# Fitting a helical minibinder to a DUF2267 protein

A lone tyrosine supplies the only aromatic ring in this site on a DUF2267 domain-containing protein from the Terrabacteria group. The rest is mostly helical, an alanine-rich patch bordered by charged residues. All structures and binding effects here are computed, and none is measured.

Target: MQYEEFIEKVRDRTQSTPATAAIATASTLTTLGERVSGGEAEDLASQLPKELKGQLSGQPQENAGSFSIDEFFQRVARREGVSNQQAQEHAKAVIRVISEAVTGGELKDVQSQLPVEFAPLFG

Starting binder, 67 residues: SEEEVEELRRELLRAYEEHREEGYEGVWKVAVLASEKLSEIEADPEITRFVEALIERRFREVRRRRQ

Backbone model:
Amino acid sequence: MQYEEFIEKVRDRTQSTPATAAIATASTLTTLGERVSGGEAEDLASQLPKELKGQLSGQPQENAGSFSIDEFFQRVARREGVSNQQAQEHAKAVIRVISEAVTGGELKDVQSQLPVEFAPLFG
Amino acid sequence: SEEEVEELRRELLRAYEEHREEGYEGVWKVAVLASEKLSEIEADPEITRFVEALIERRFREVRRRRQ
């Protein structure tokens, strides 16, 4: 799946614009990369369009941490400049498109590293 | 602050111009920068609208040229 198709799928799921979809994708991937360990994030990123890889892997350690699902959505909302409810919808849409772009158990491996409270993010 | 908002506008415009010939890769780089800078200042609806308008304009320009 290429970058343009990825963004269009996010746009379609969020019923938004390409710009909103791109910002939502960047914000969600950055936040996910901060929450997930580098190994699982790198494996998942290897199956994404090259433009997206850097946001999921290589996040600064100062931003990394074990934070709640509530903090996850708050970070996405701040990064997009939208409401928390919108950020939740956008983040879930991005994760859904990732599930369409990757094969094997890579997304499930990422989910298995997260507390059960993160289950809504994965659908 | 007003200084931080104005600096953010300048950074985004500079990135927009710097990457204008890179197609969707350029649009992505602007979107990444925007997400980073928006998180550094508390949500400001005016700056959020500016960011969305700027990136949407670039998407439309890239899409038009690909036709």
């Amino acid at each position: 799946m290429q970058y343009e198709e990825f963004i269009e799928k996010v746009r379609d799921r969020t019923q938004s614009t390409p710009a909103t979809a791109a910002i939502a994708t960047a914000s969600t991937l950055t936040t996910l990369g901060e929450r997930v360990s580098g190994g699982e994030a790198e494996d998942l990123a290897s199956q994404l369009p090259k433009e997206l890889k850097g946001q999921l892997s290589g996040q600064p350690q100062e931003n990394a941490g074990s934070f709640s699902i509530d903090e996850f959505f708050q970070r996405v909302a701040r990064r997009e400049g939208v409401s928390n409810q919108q950020a939740q919808e956008h983040a879930k849409a991005v994760i859904r498109v990732i599930s369409e772009a990757v094969t094997g158990g890579e997304l499930k491996d990422v989910q298995s590293q997260l507390p059960v409270e993160f289950a809504p993010l994965f659908g | 602050s007003e200084e931080e908002v104005e600096e953010l506008r300048r950074e985004l415009l500079r990135a927009y111009e710097e990457h204008r010939e890179e197609g969707y890769e350029g649009v992505w780089k602007v979107a990444v920068l925007a997400s980073e800078k928006l998180s550094e200042i508390e949500a400001d609806p005016e700056i959020t609208r500016f960011v969305e308008a700027l990136i949407e304009r670039r998407f439309r320009e890239v899409r038009r040229r690909r036709q």

The binder faces the target with helices 2 and 3. Each step mutates the best design so far and is compared with it.

## Step 1: Glu52Leu and Glu56Thr

Does helix 3 need these glutamates? Binder Glu52 grazes target Ala19, Thr20 and Ile23, while Glu56 rests against target Pro18. The predicted loss is large. No reliable pose emerges, and neither mutation can be blamed alone.

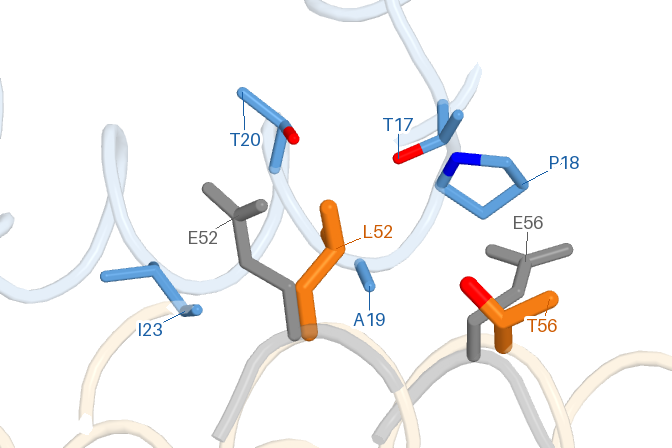
Glu52Leu and Glu56Thr, overlaid on the earlier pose near target Pro18, Ala19 and Thr20, with old side chains gray, new ones orange and target residues blue. Each close-up shows one of several predicted models, with close polar atoms joined by dashes; the text follows the consensus of the predictions, so the two can differ.

## Step 2: Ala31Val

Is there room for more than a methyl group? Binder Ala31, on helix 2, touches target Ala22. The modelled interaction gets stronger, and the mutation stays. Valine also reaches target Ile23, and binder Trp28 picks up Ala22, suggesting snugger nonpolar packing.

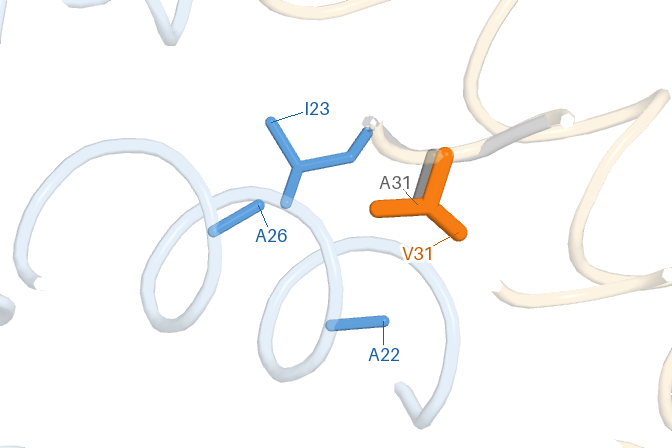
Ala31Val beside target Ala22, Ile23 and Ala26.

## Step 3: Tyr24His and Arg63Glu

What do a smaller ring and a reversed charge do? Binder Tyr24 lies against target Tyr3 and hydrogen-bonds to Glu4; binder Arg63 skims Glu4 and Pro18. Predicted binding is essentially unchanged, so the pair is dropped. Histidine keeps the packing without the hydrogen bond, which may be dispensable, and Glu63 makes no lasting contact.

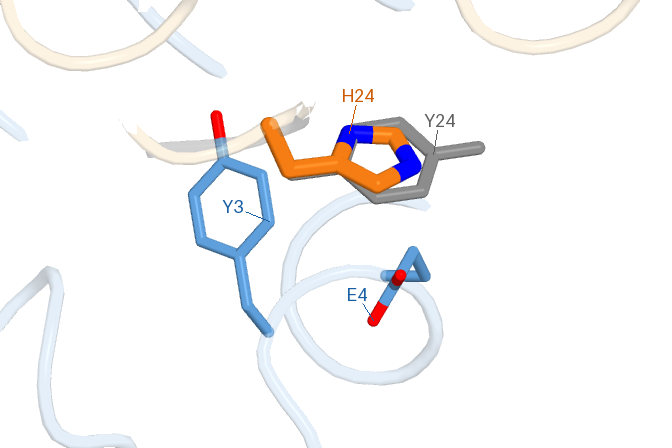
Tyr24His beside target Tyr3 and Glu4.

## Step 4: Ile55Asn and Phe59His

Can helix 3 turn more polar? Binder Ile55 covers target Ala19 and Ile23, and Phe59 covers target Tyr3, Pro18, Ala19 and Ala22. The pair is far inferior by the score. The binder has no dependable pose, probably because polar groups suit this greasy patch poorly.

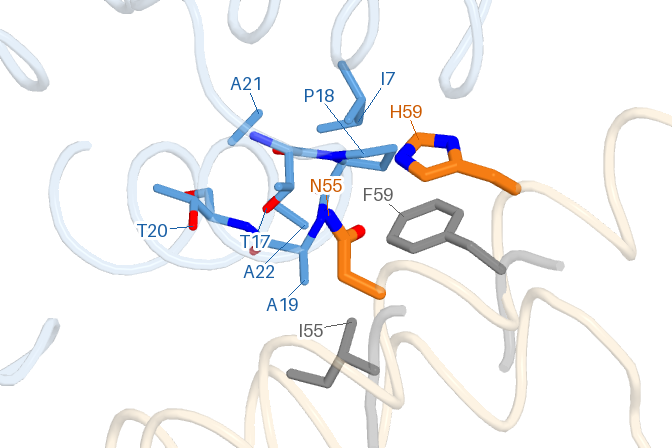
Ile55Asn and Phe59His, overlaid on the earlier pose near target Pro18, Ala19 and Ala22.

## Step 5: Ser39Pro and Glu56Thr

How do proline and threonine fare in these helices? Binder Ser39 touches target Arg79, and Glu56 now touches target Ala19. Together the mutations are predicted to diminish binding. Proline adds target Arg78, but Thr56 only brushes Ala19, and binder Ser35 loses its hydrogen bond to target Ser27. Either residue could unsettle its helix.

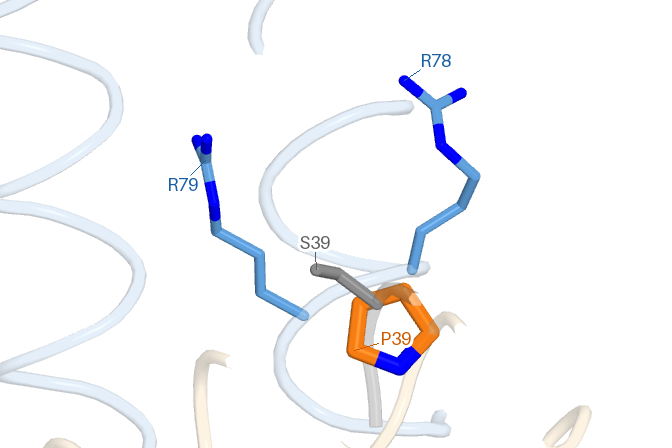
Ser39Pro beside target Arg78 and Arg79.

## Step 6: Phe50Trp and Glu56Met

What comes of a larger ring and an uncharged chain? Binder Phe50 has no steady target contact; Glu56 meets target Ala19. The result is a predicted gain, and both mutations carry forward. Trp50 stays off the interface, while Met56 spans target Thr17, Pro18 and Ala19, and binder Glu52 gains a hydrogen bond to Thr17. Methionine's flexible reach is a plausible cause, though it is not isolated.

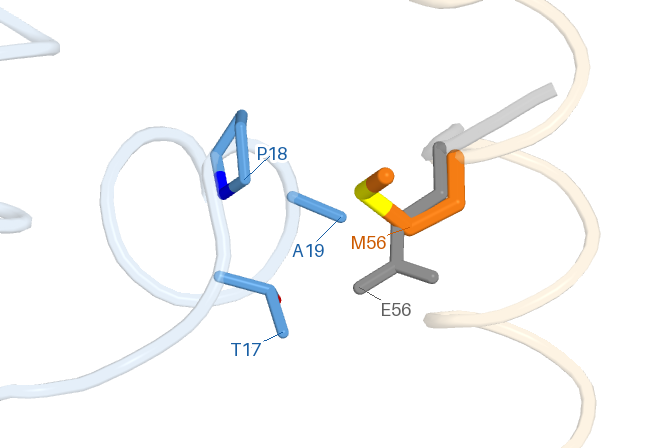
Glu56Met beside target Thr17, Pro18 and Ala19.

## Step 7: Glu52Tyr

Can a ring stand in here? Binder Glu52 hydrogen-bonds to target Thr17 and touches Ala19. The modelled interaction gets much weaker. With no trustworthy pose to inspect, crowding by the ring is only a guess.

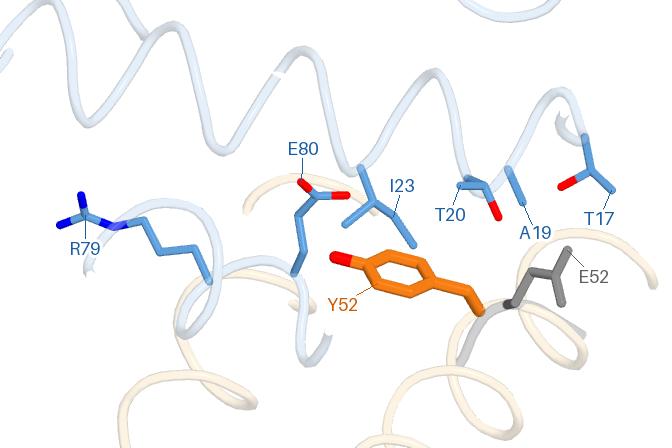
Glu52Tyr, overlaid on the earlier pose near target Thr17, Ala19 and Thr20.

## Step 8: Ile55Glu and Phe59Trp

How does the patch take charge and bulk? Binder Ile55 contacts target Ala19 and Ile23; Phe59 contacts target Pro18, Ala19 and Ala22. A large predicted loss follows. No convincing pose forms, perhaps because a carboxylate is costly to bury or tryptophan is too big.

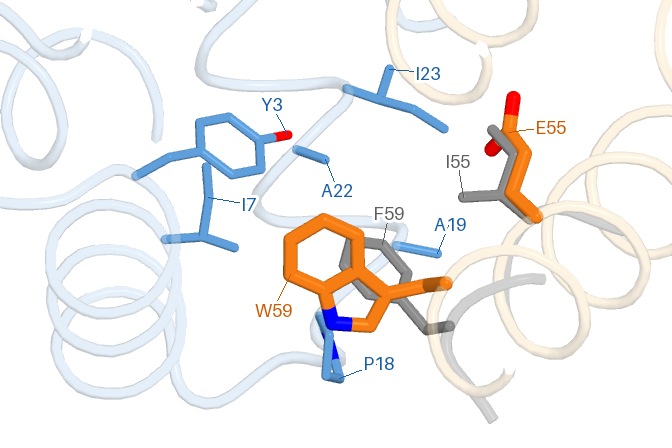
Ile55Glu and Phe59Trp near target Pro18, Ala19, Ala22 and Ile23.

## Step 9: Leu38Met and Glu52Ile

What if both positions take new nonpolar chains? Binder Leu38 skirts target Arg78 through Gly81, and Glu52 holds target Thr17 and Ala19. The score is about level, and neither mutation is kept. Met38 sits much like leucine. Ile52 packs against target Ala19 and Thr20, possibly offsetting its lost hydrogen bond, while binder Tyr24 loses its bond to target Glu4.

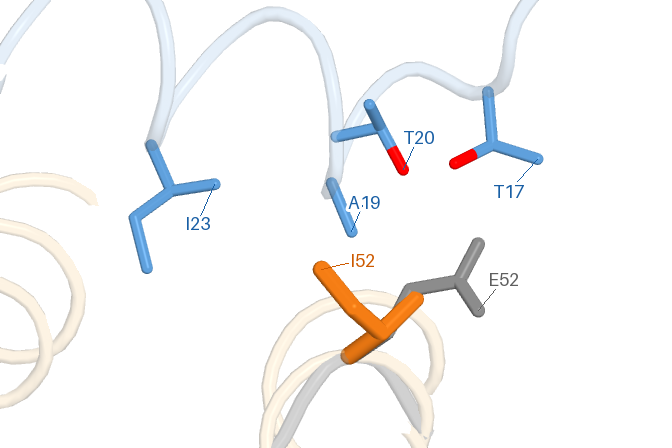
Glu52Ile beside target Thr17, Ala19 and Thr20.

## Step 10: Val32Thr and Ser39Tyr

What do these hydroxyl-bearing replacements do for helix 2? Binder Val32 leans on target Gln55, and Ser39 on target Arg79. The variant is inferior by the score. Thr32 retains Gln55, and Tyr39 adds packing and a backbone hydrogen bond with target Arg78, so the contacts leave the loss unexplained.

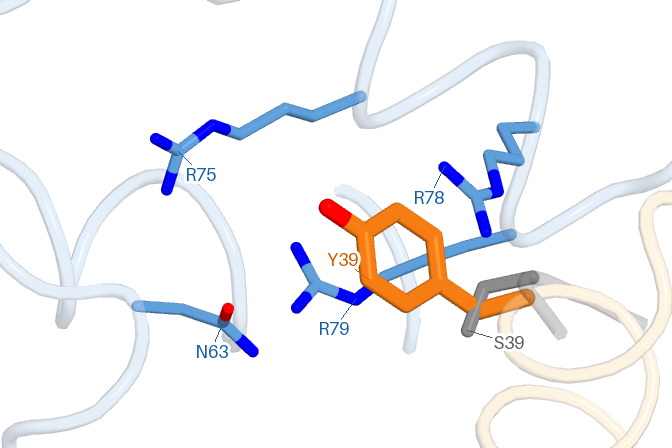
Ser39Tyr beside target Arg78 and Arg79.

## Step 11: Ile55Thr and Met56Gln

Can neutral polar residues serve here? Binder Ile55 touches target Ala19 and Ile23, while Met56 spans target Thr17 to Ala19. The modelled interaction weakens. Thr55 loses Ile23, and Gln56 trades its packing for a hydrogen bond to Ala19's backbone, apparently too little return for the lost nonpolar coverage.

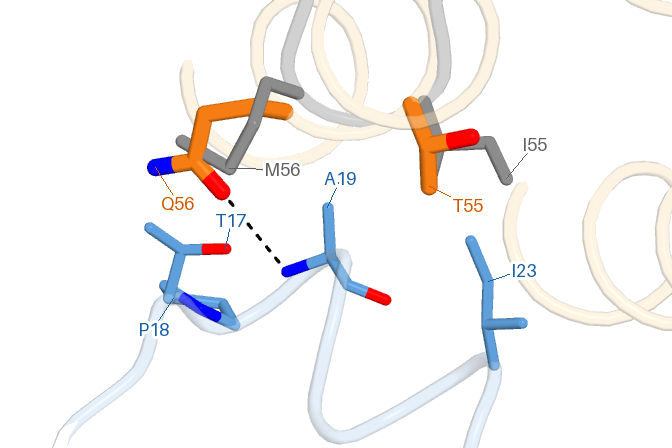
Ile55Thr and Met56Gln beside target Thr17, Pro18, Ala19 and Ile23.

## Step 12: Tyr24Thr and Arg58Met

What happens without this ring and this charge? Binder Tyr24 contacts target Tyr3 and Glu4, hydrogen-bonding to the latter; Arg58 has no stable target partner. The pair is predicted to boost binding greatly, and both stay. Thr24 keeps the packing without the bond, Met58 remains off the interface, and binder Glu52 now also packs against target Thr17. These small changes hardly explain so large a gain.

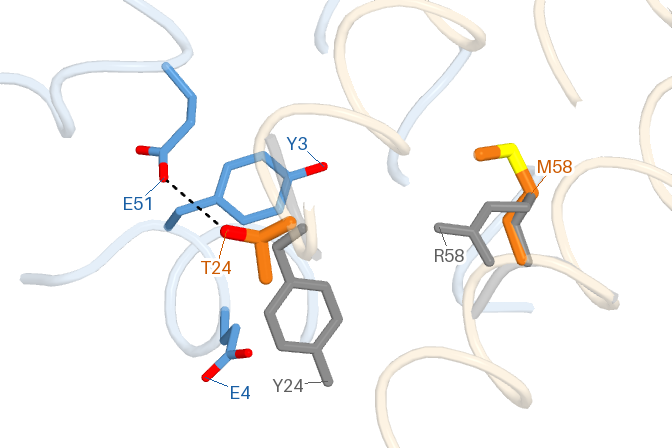
Tyr24Thr and Arg58Met with target Tyr3, Glu4 and Glu51.

## Step 13: Ser35Asp and Met56Leu

Are aspartate and leucine close enough substitutes? Binder Ser35 hydrogen-bonds to target Ser27, and Met56 covers target Pro18 and Ala19. The predicted loss is steep. Asp35 keeps the bond and adds target Ala26, but Leu56 loses Ala19, and binder Glu52 lets go of target Thr17. A partly buried charge or leucine's shorter reach could be responsible.

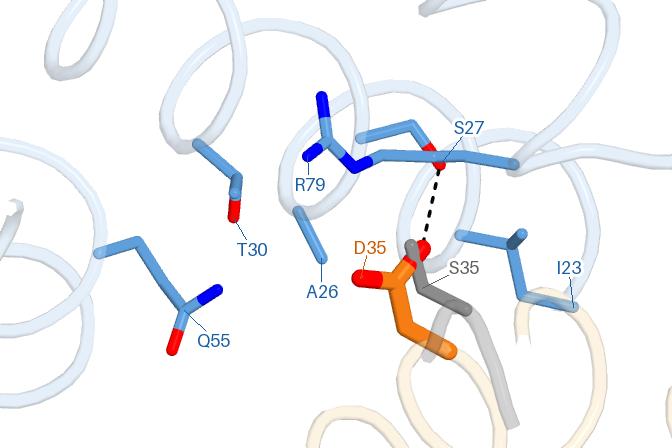
Ser35Asp beside target Ala26, Ser27 and Arg79.

## Step 14: Trp28Tyr and Val31Ala

Can helix 2 use smaller side chains? Binder Trp28 nestles among target Tyr3, Ala22, Thr25, Ala26, Glu51, Leu52 and Gln55, hydrogen-bonding to Glu51's backbone; Val31 touches target Ala22 and Ile23. By the score, the pair is inferior. Tyr28 loses Ala22, Thr25 and the hydrogen bond, while Ala31 retains both partners. Both probably fill less space, and step 2 already favors valine.

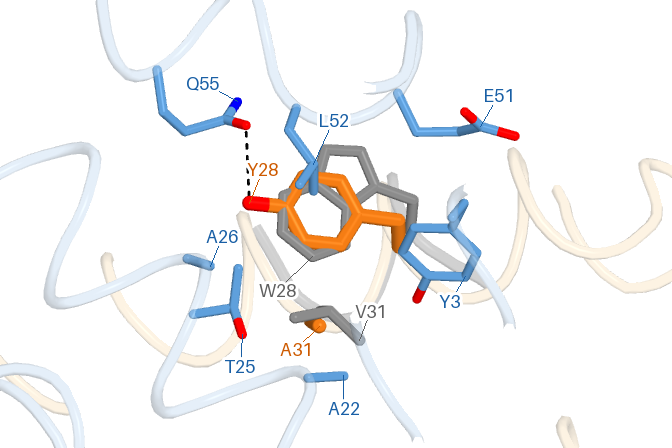
Trp28Tyr and Val31Ala among target Tyr3, Ala22, Thr25 and Glu51.

## Step 15: Ser39Val

Does a branched side chain fit here? Binder Ser39 touches only target Arg79. The mutation is predicted to diminish binding sharply. Valine adds target Ala26 and Ser27, but the pose shifts: binder Thr24 leaves target Tyr3 and Glu4, and Trp28 leaves Ala22. The local contacts seem to cost distant ones.

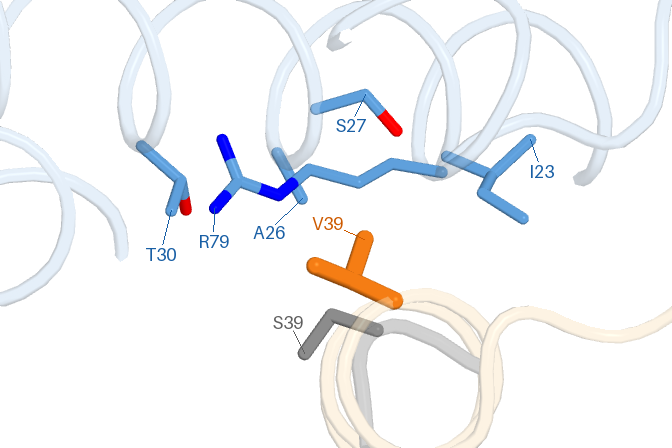
Ser39Val near target Ala26, Ser27 and Arg79, with the old binder overlaid on the new pose.

## Step 16: Leu38Glu

What does an acid do near the target's arginines? Binder Leu38 lightly touches target Arg78, Arg79, Glu80 and Gly81. The modelled interaction becomes far weaker. Glu38 forms no salt bridge, though binder Glu52 gains a hydrogen bond to target Thr20. Repulsion from target Glu80 or lost packing within the binder may explain it.

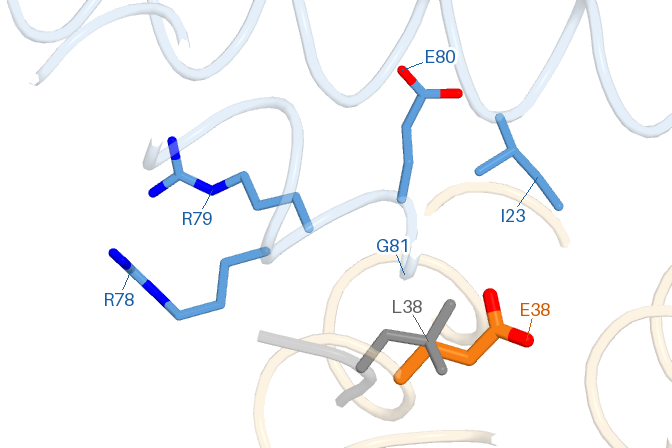
Leu38Glu near target Arg78, Arg79 and Glu80.

## Step 17: Thr48Asp

Can aspartate take over a hydroxyl's job? Binder Thr48, on helix 3, packs against target Gly81 and hydrogen-bonds to its backbone. The outcome is a large predicted loss. Asp48 bonds instead to target Thr17 and Ala19's backbone, and binder Trp28 loses target Ala22. Giving up the Gly81 contact may misalign the binder.

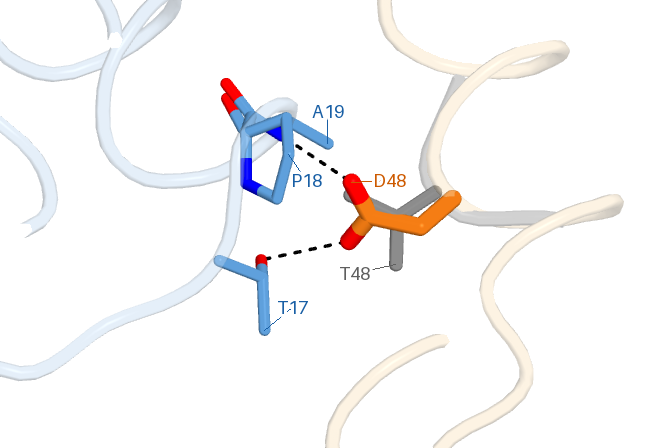
Thr48Asp near target Thr17, Pro18 and Ala19, with the old binder overlaid on the new pose.

## The resulting design

The best design comes from step 12 and carries Tyr24Thr, Ala31Val, Phe50Trp, Glu56Met and Arg58Met. It is far superior to the start by the score, with a confidently predicted interface.

Final binder: SEEEVEELRRELLRAYEEHREEGTEGVWKVVVLASEKLSEIEADPEITRWVEALIMRMFREVRRRRQ

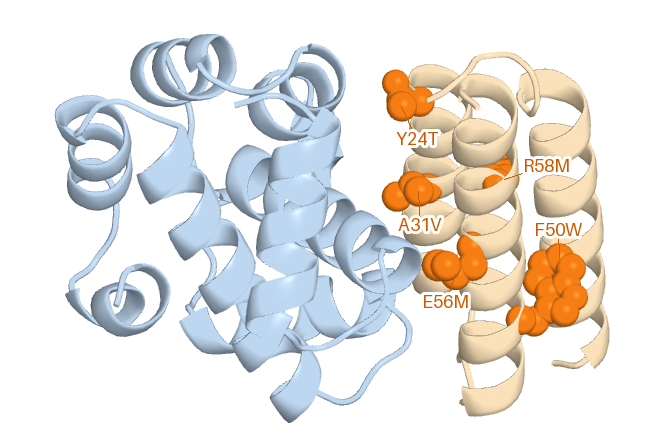
The final complex, with the target pale blue, the binder pale orange and mutated side chains as orange spheres.

## What this target wants

The predictions favor a nonpolar center. Binder Trp28 fills the broad site beside target Tyr3, while Val31, Ile55, Met56 and Phe59 cover target Pro18, Ala19, Ala22 and Ile23. Much of this evidence comes from paired mutations, so individual contributions remain uncertain.

Around that center, they favor small polar residues on the binder: Thr24 by target Tyr3, Ser35 bonding to Ser27, Ser39 by Arg79 and Thr48 bonding to Gly81. Binder Glu52 holds target Thr17, though isoleucine appears tolerable, and binder Arg66 forms a salt bridge with target Glu4.

The predictions argue against polar residues at binder position 55, acids at 38 or 48, tyrosine at 52 and anything larger than serine at 39. Extra contacts appear to help only when the rest of the interface stays seated.